Engineer: How does a small helical protein grip a surface where aromatic rings and other greasy side chains sit among polar and charged groups? That is the problem posed by this site on a eukaryotic superoxide dismutase.

The target sequence is MFSFGPRFSVQTVLCLSVLGMVQGLSLPSTVGPEGALSDPTGAVSSSTDTPSETMAMASFTGSGITAHFQFSYNPTSSTSRVNVVVTGLKDGFNNPYHIHTYSSAKYGSCTSTGPHFNPTNATAEHCDPANPTLCEVGDLSGKHGNLESRANEFRTTYEDSSLKLSQTMDGILYRSIVIHGPNKTRLACGTIVPSWSSSDDKNVDEV

The starting binder, 66 residues long, is MTLEQEKEELDLQYQAKAYKVERLKERLKGASEEEKEKIKERIKKLYEEKESLKEQIEEVEKKIKQ

Analyst: The binder meets the site mainly through its first helix. Every structure and binding effect we discuss is computed, not measured.

Engineer: The first round changes the binder with A16K and K44E. What happens?

Analyst: The pair is predicted to impair binding severely. Binder Ala16 rests against target Tyr174, while Lys44, on the second helix, has no lasting contact. The variant cannot be placed reliably, perhaps because a charge is unwelcome beside that ring.

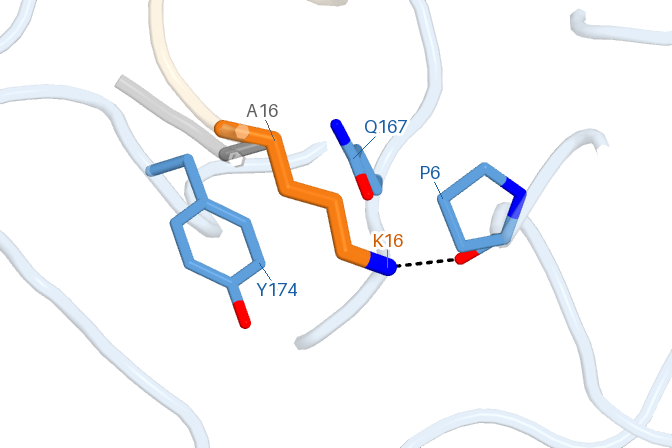
A16K near target Gln167 and Tyr174, with the old side chain gray, the new orange and target residues blue. Throughout, dashed lines are the polar contacts of just the one model drawn; the text counts only contacts that most of the models share.

Engineer: And A16S with E48R?

Analyst: Predicted binding is essentially unchanged. The binder shifts, but Ser16 still touches target Tyr174, and position 48 stays out of contact. The starting design remains the current lead.

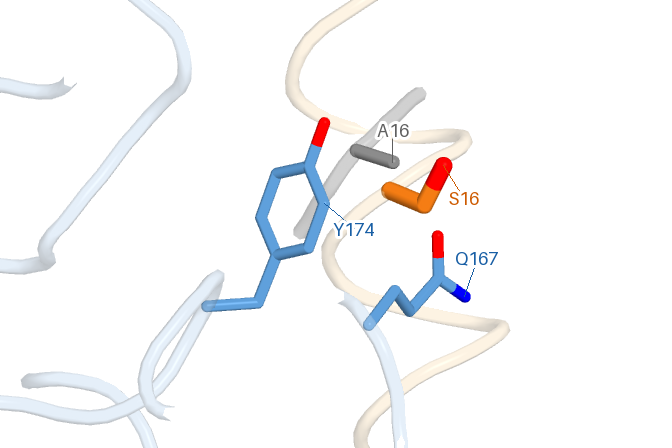
A16S beside target Gln167 and Tyr174.

Engineer: What about E8Y and L12Y, both on the first helix?

Analyst: That variant is far less likely to bind, by the model, and its placement is uncertain. It gives up binder Glu8's salt bridge to target Arg175 and replaces the leucine lying against target Tyr174 and Arg175. Either change could be responsible.

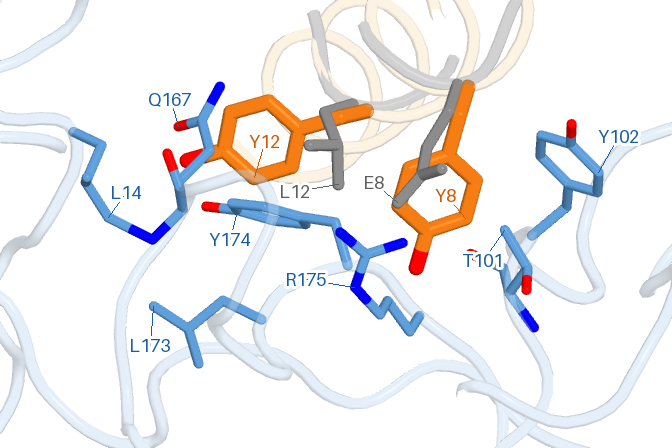
E8Y and L12Y overlaid near target Tyr102, Tyr174 and Arg175.

Engineer: Next, A16E, L24Q and K45L?

Analyst: These are predicted to impair binding greatly, leaving no dependable arrangement. A charge again replaces the alanine beside target Tyr174, and binder Leu24, which touches target Val204, turns polar. Lys45 has no steady partner to lose.

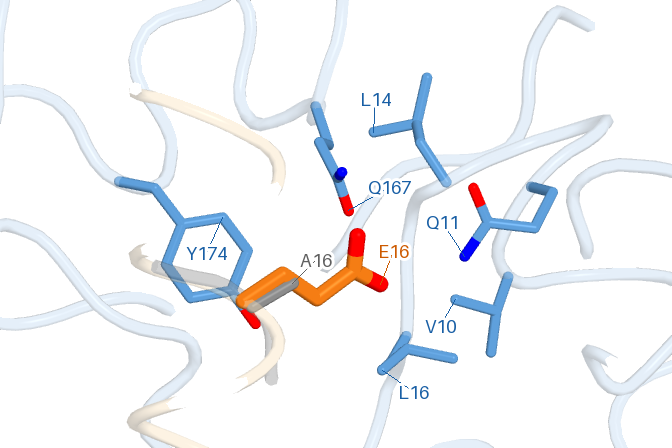
A16E overlaid near target Gln167 and Tyr174.

Engineer: How do E8Q and K45E fare?

Analyst: They leave predicted binding about level, so neither is kept. Binder Gln8 trades the salt bridge for a hydrogen bond to the same target Arg175, and position 45 stays free. A polar partner may be enough for that arginine.

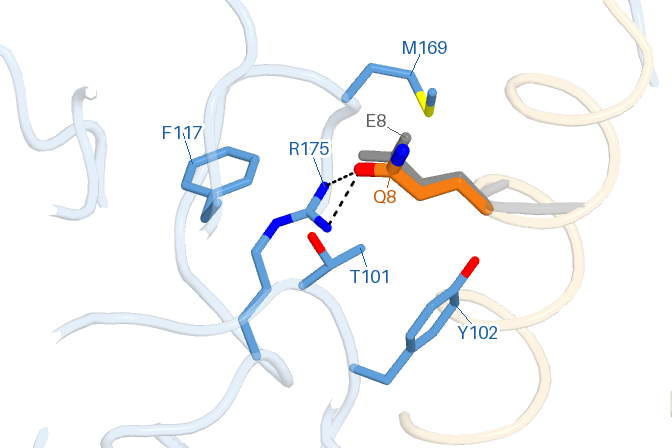
E8Q with target Thr101, Met169 and Arg175.

Engineer: Then E4T with R23E?

Analyst: By the model, this binder is much less likely to bind and finds no convincing position. Its Glu4 only grazes target Tyr102, but Arg23 pairs with target Asp201. Reversing that charge could turn attraction into repulsion.

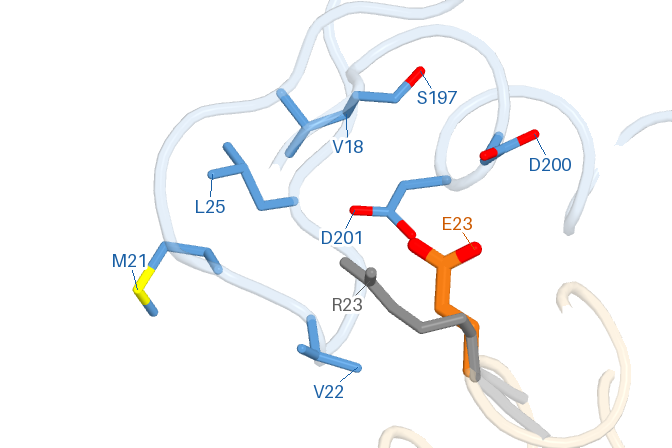
R23E overlaid near target Asp200 and Asp201.

Engineer: What do A16L and K38N do?

Analyst: They are predicted to impair binding sharply. Binder Lys38 has no steady contact, so suspicion falls on the leucine replacing alanine beside target Tyr174. With no trustworthy complex, the contacts cannot explain it.

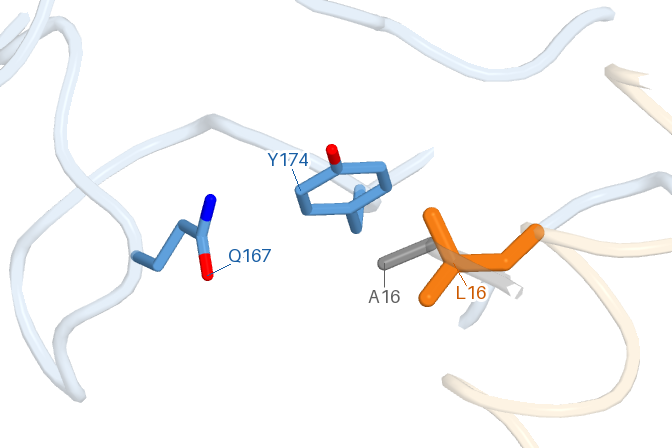
A16L beside target Gln167 and Tyr174.

Engineer: And Q15A together with A16S?

Analyst: This pair is predicted to improve binding greatly and becomes the current lead. Binder position 15 loses its hydrogen bond to target Ser103, yet both new residues touch target Tyr174. The binder shifts, and its Glu8 leaves target Tyr102. A shorter side chain at 15 may let the helix settle better. A16S appeared earlier without benefit, which points toward Q15A without isolating it.

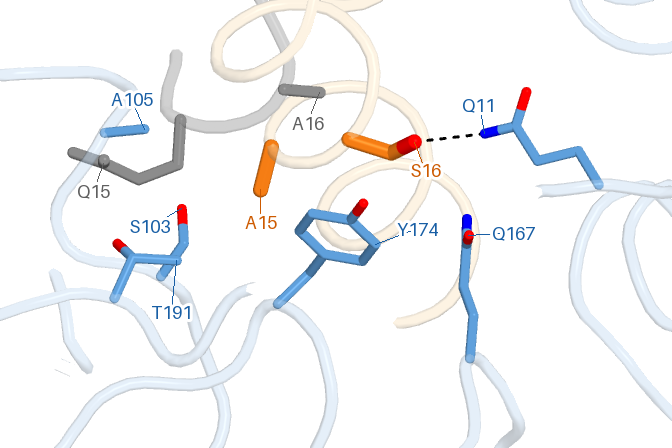
Q15A and A16S near target Ser103 and Tyr174.

Engineer: What of E49Q, S52A and E58R, on the second helix?

Analyst: Together they are predicted to impair binding heavily, and the binder's position becomes doubtful. Of the three original residues, only Glu58 has a steady contact, a hydrogen bond to target Tyr107. Arginine may suit that spot poorly, though the cause is unresolved.

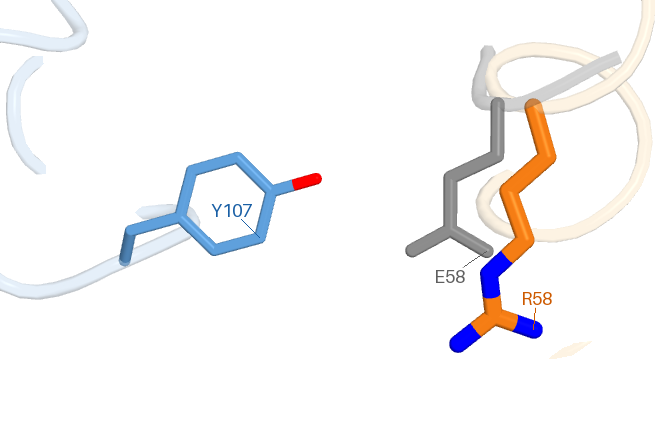
E58R overlaid near target Tyr107.

Engineer: Now E8Y with D11E?

Analyst: The variant is far less likely to bind, by the model, with no reliable fit. Binder Glu8's salt bridge to target Arg175 is forfeited, and Asp11, which hydrogen-bonds to the backbone of target Ser103, is lengthened. Both variants with Tyr8 fare badly, so the ring may be too bulky there.

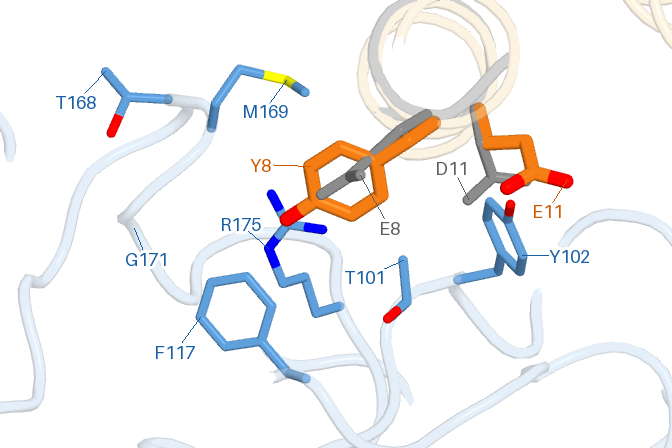
E8Y and D11E overlaid near target Tyr102 and Arg175.

Engineer: How about K20F and E58W?

Analyst: These are predicted to impair binding drastically, and no clear complex emerges. Binder Lys20 has no regular partner, while Glu58 is the one bonded to target Tyr107. Either large ring might disrupt the fit.

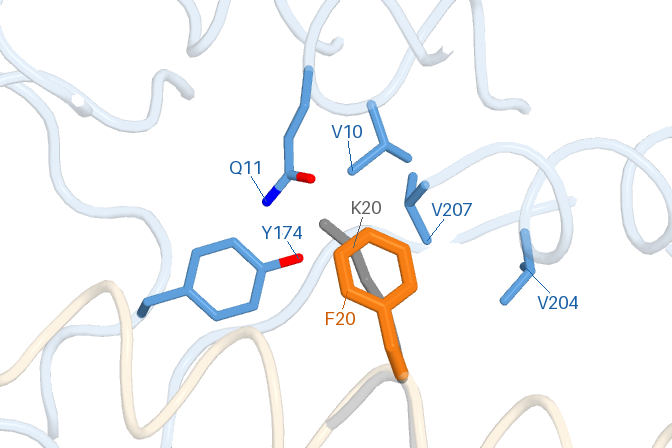
K20F overlaid near target Tyr174 and Val204.

Engineer: And K7L with E9I?

Analyst: The pair is predicted to improve binding and joins the current lead. Binder position 7 still meets target Tyr102, and position 9 target Met169, but greasy side chains replace charged ones, which plausibly suits those partners. As the binder shifts, its Asp11 adds a hydrogen bond to target Ser103, and its Glu61 gains one to target Tyr107.

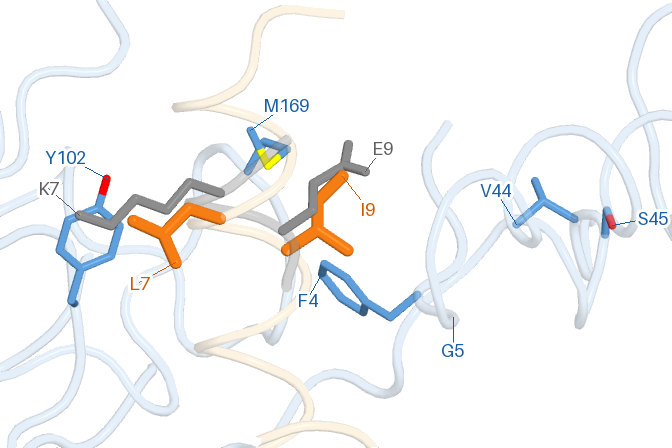
K7L and E9I with target Tyr102 and Met169.

Engineer: What follows from E6R, D11E and A15G?

Analyst: This design is less likely to bind, by the model. Binder Glu11 gains a salt bridge to target Lys106 but loses both of aspartate's hydrogen bonds to target Ser103. Gly15 only brushes target Tyr174, and glycine tends to loosen helices. Position 6 stays out of contact, while binder Glu61 leaves target Tyr107. The new salt bridge apparently cannot cover the losses.

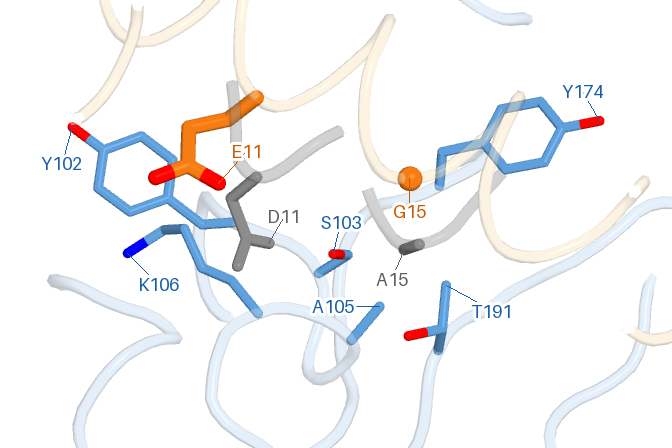
D11E and A15G near target Ser103, Lys106 and Tyr174.

Engineer: Next, S16F and E58K?

Analyst: Predicted binding hardly moves, and the current lead stands. Binder Phe16 keeps target Tyr174 and adds Gln167, while binder Tyr19 loses target Trp196. Position 58 only skims target Tyr107 either way. So position 16 can hold a large ring in this background, and size alone may not explain the earlier results there.

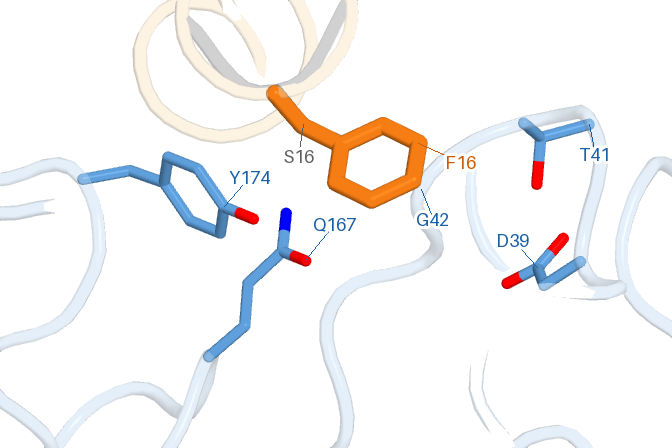
S16F with target Gln167 and Tyr174.

Engineer: And E6F with E58Q?

Analyst: The model finds binding about as likely as before, so neither is adopted. Binder Phe6 picks up target Phe4, and Gln58 remains marginal at target Tyr107. An extra aromatic contact need not bring a gain.

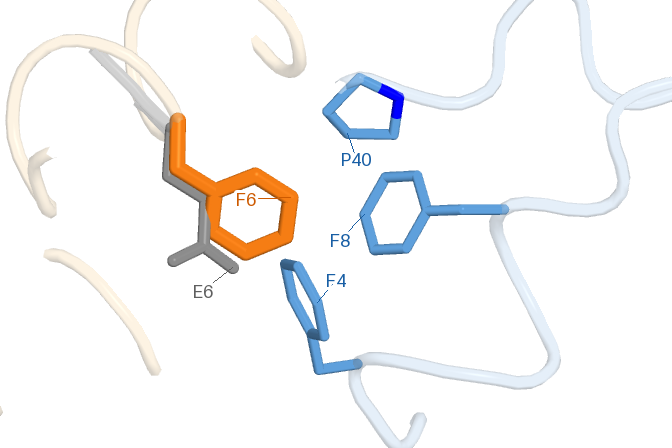
E6F near target Phe4 and Phe8.

Engineer: What about D11F and R27F?

Analyst: They are predicted to impair binding severely, and the binder sits differently. Its Phe11 touches target Tyr102 and Tyr107 but cannot make aspartate's hydrogen bonds to Ser103. Binder position 27 swaps a salt bridge with target Asp205 for a glancing touch on Lys202. Either polar loss could matter.

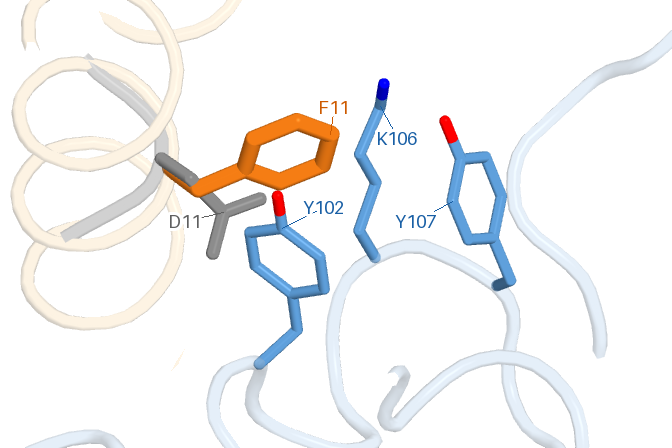
D11F with target Tyr102 and Tyr107.

Engineer: How do L12M, L24N and K54S turn out?

Analyst: This design is more likely to bind, by the model, and becomes the current lead. Binder Met12 keeps target Tyr174, leaves Arg175 and reaches Gln167 and Thr168, perhaps through its flexibility. Binder Asn24 lets go of target Val204. Binder Ser54 hydrogen-bonds to target Lys106, which also gains a salt bridge from binder Glu58. Removing the like charge at 54 may help, but the three changes cannot be separated.

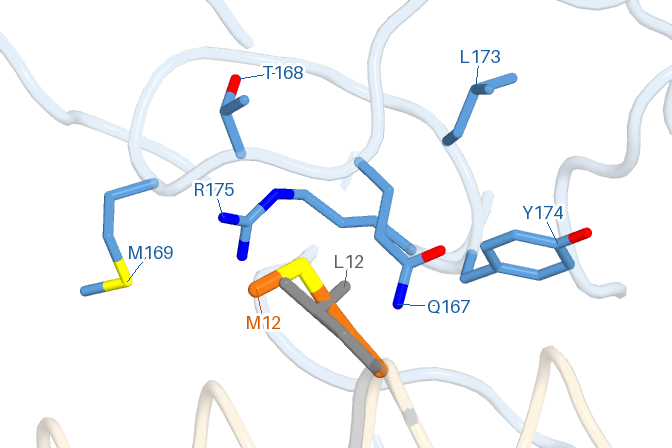
L12M with target Gln167, Thr168 and Tyr174.

Engineer: And M12Y, R27A and E61V?

Analyst: They are predicted to impair binding and are dropped. Binder Tyr12 adds target Met169 and Arg175 to methionine's contacts, and position 27 has no steady partner before or after. Binder Val61 loses glutamate's contact and hydrogen bond with target Tyr107, which may outweigh the added packing.

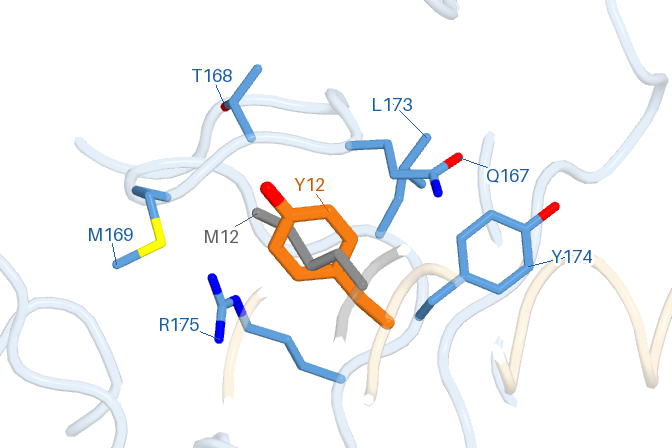
M12Y with target Met169, Tyr174 and Arg175.

Engineer: Which design is best overall?

Analyst: The one carrying K7L, E9I, L12M, Q15A, A16S, L24N and K54S. By the model, it is far more likely to bind than the start, and its interface is predicted with confidence.

Its sequence is MTLEQELEILDMQYASKAYKVERNKERLKGASEEEKEKIKERIKKLYEEKESLSEQIEEVEKKIKQ

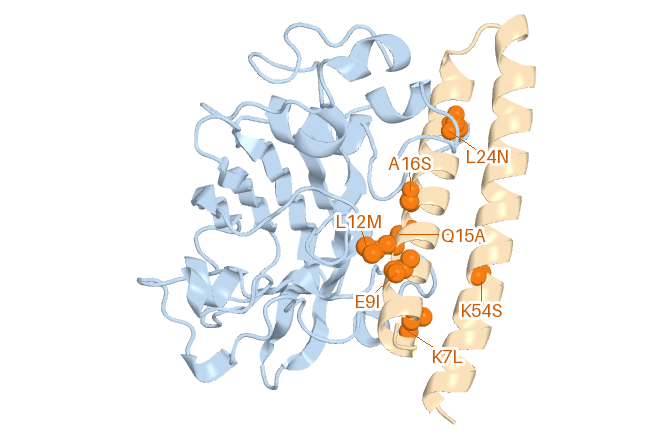
The final complex, with the target pale blue, the binder pale orange and changed side chains as orange spheres.

Engineer: So what does this target want from a binder?

Analyst: The predictions favor a helix lying across target Tyr174, with alanine at binder position 15, serine at 16, methionine at 12 and Tyr19 reaching on to hydrogen-bond with the backbone of target Pro194. They favor greasy residues at binder positions 7 and 9, facing target Tyr102 and Met169.

The favored polar anchors on the binder are Asp11 for target Ser103, glutamate or possibly glutamine at 8 for target Arg175, Ser54 and Glu58 for target Lys106, and Glu61 for target Tyr107.

Although the changes come in groups, the predictions argue against tyrosine at binder position 8 or 12, replacing Asp11, glycine at 15, a charge or leucine at 16, and reversing the charge at 23. They give no reason to trade polar anchors for extra bulk.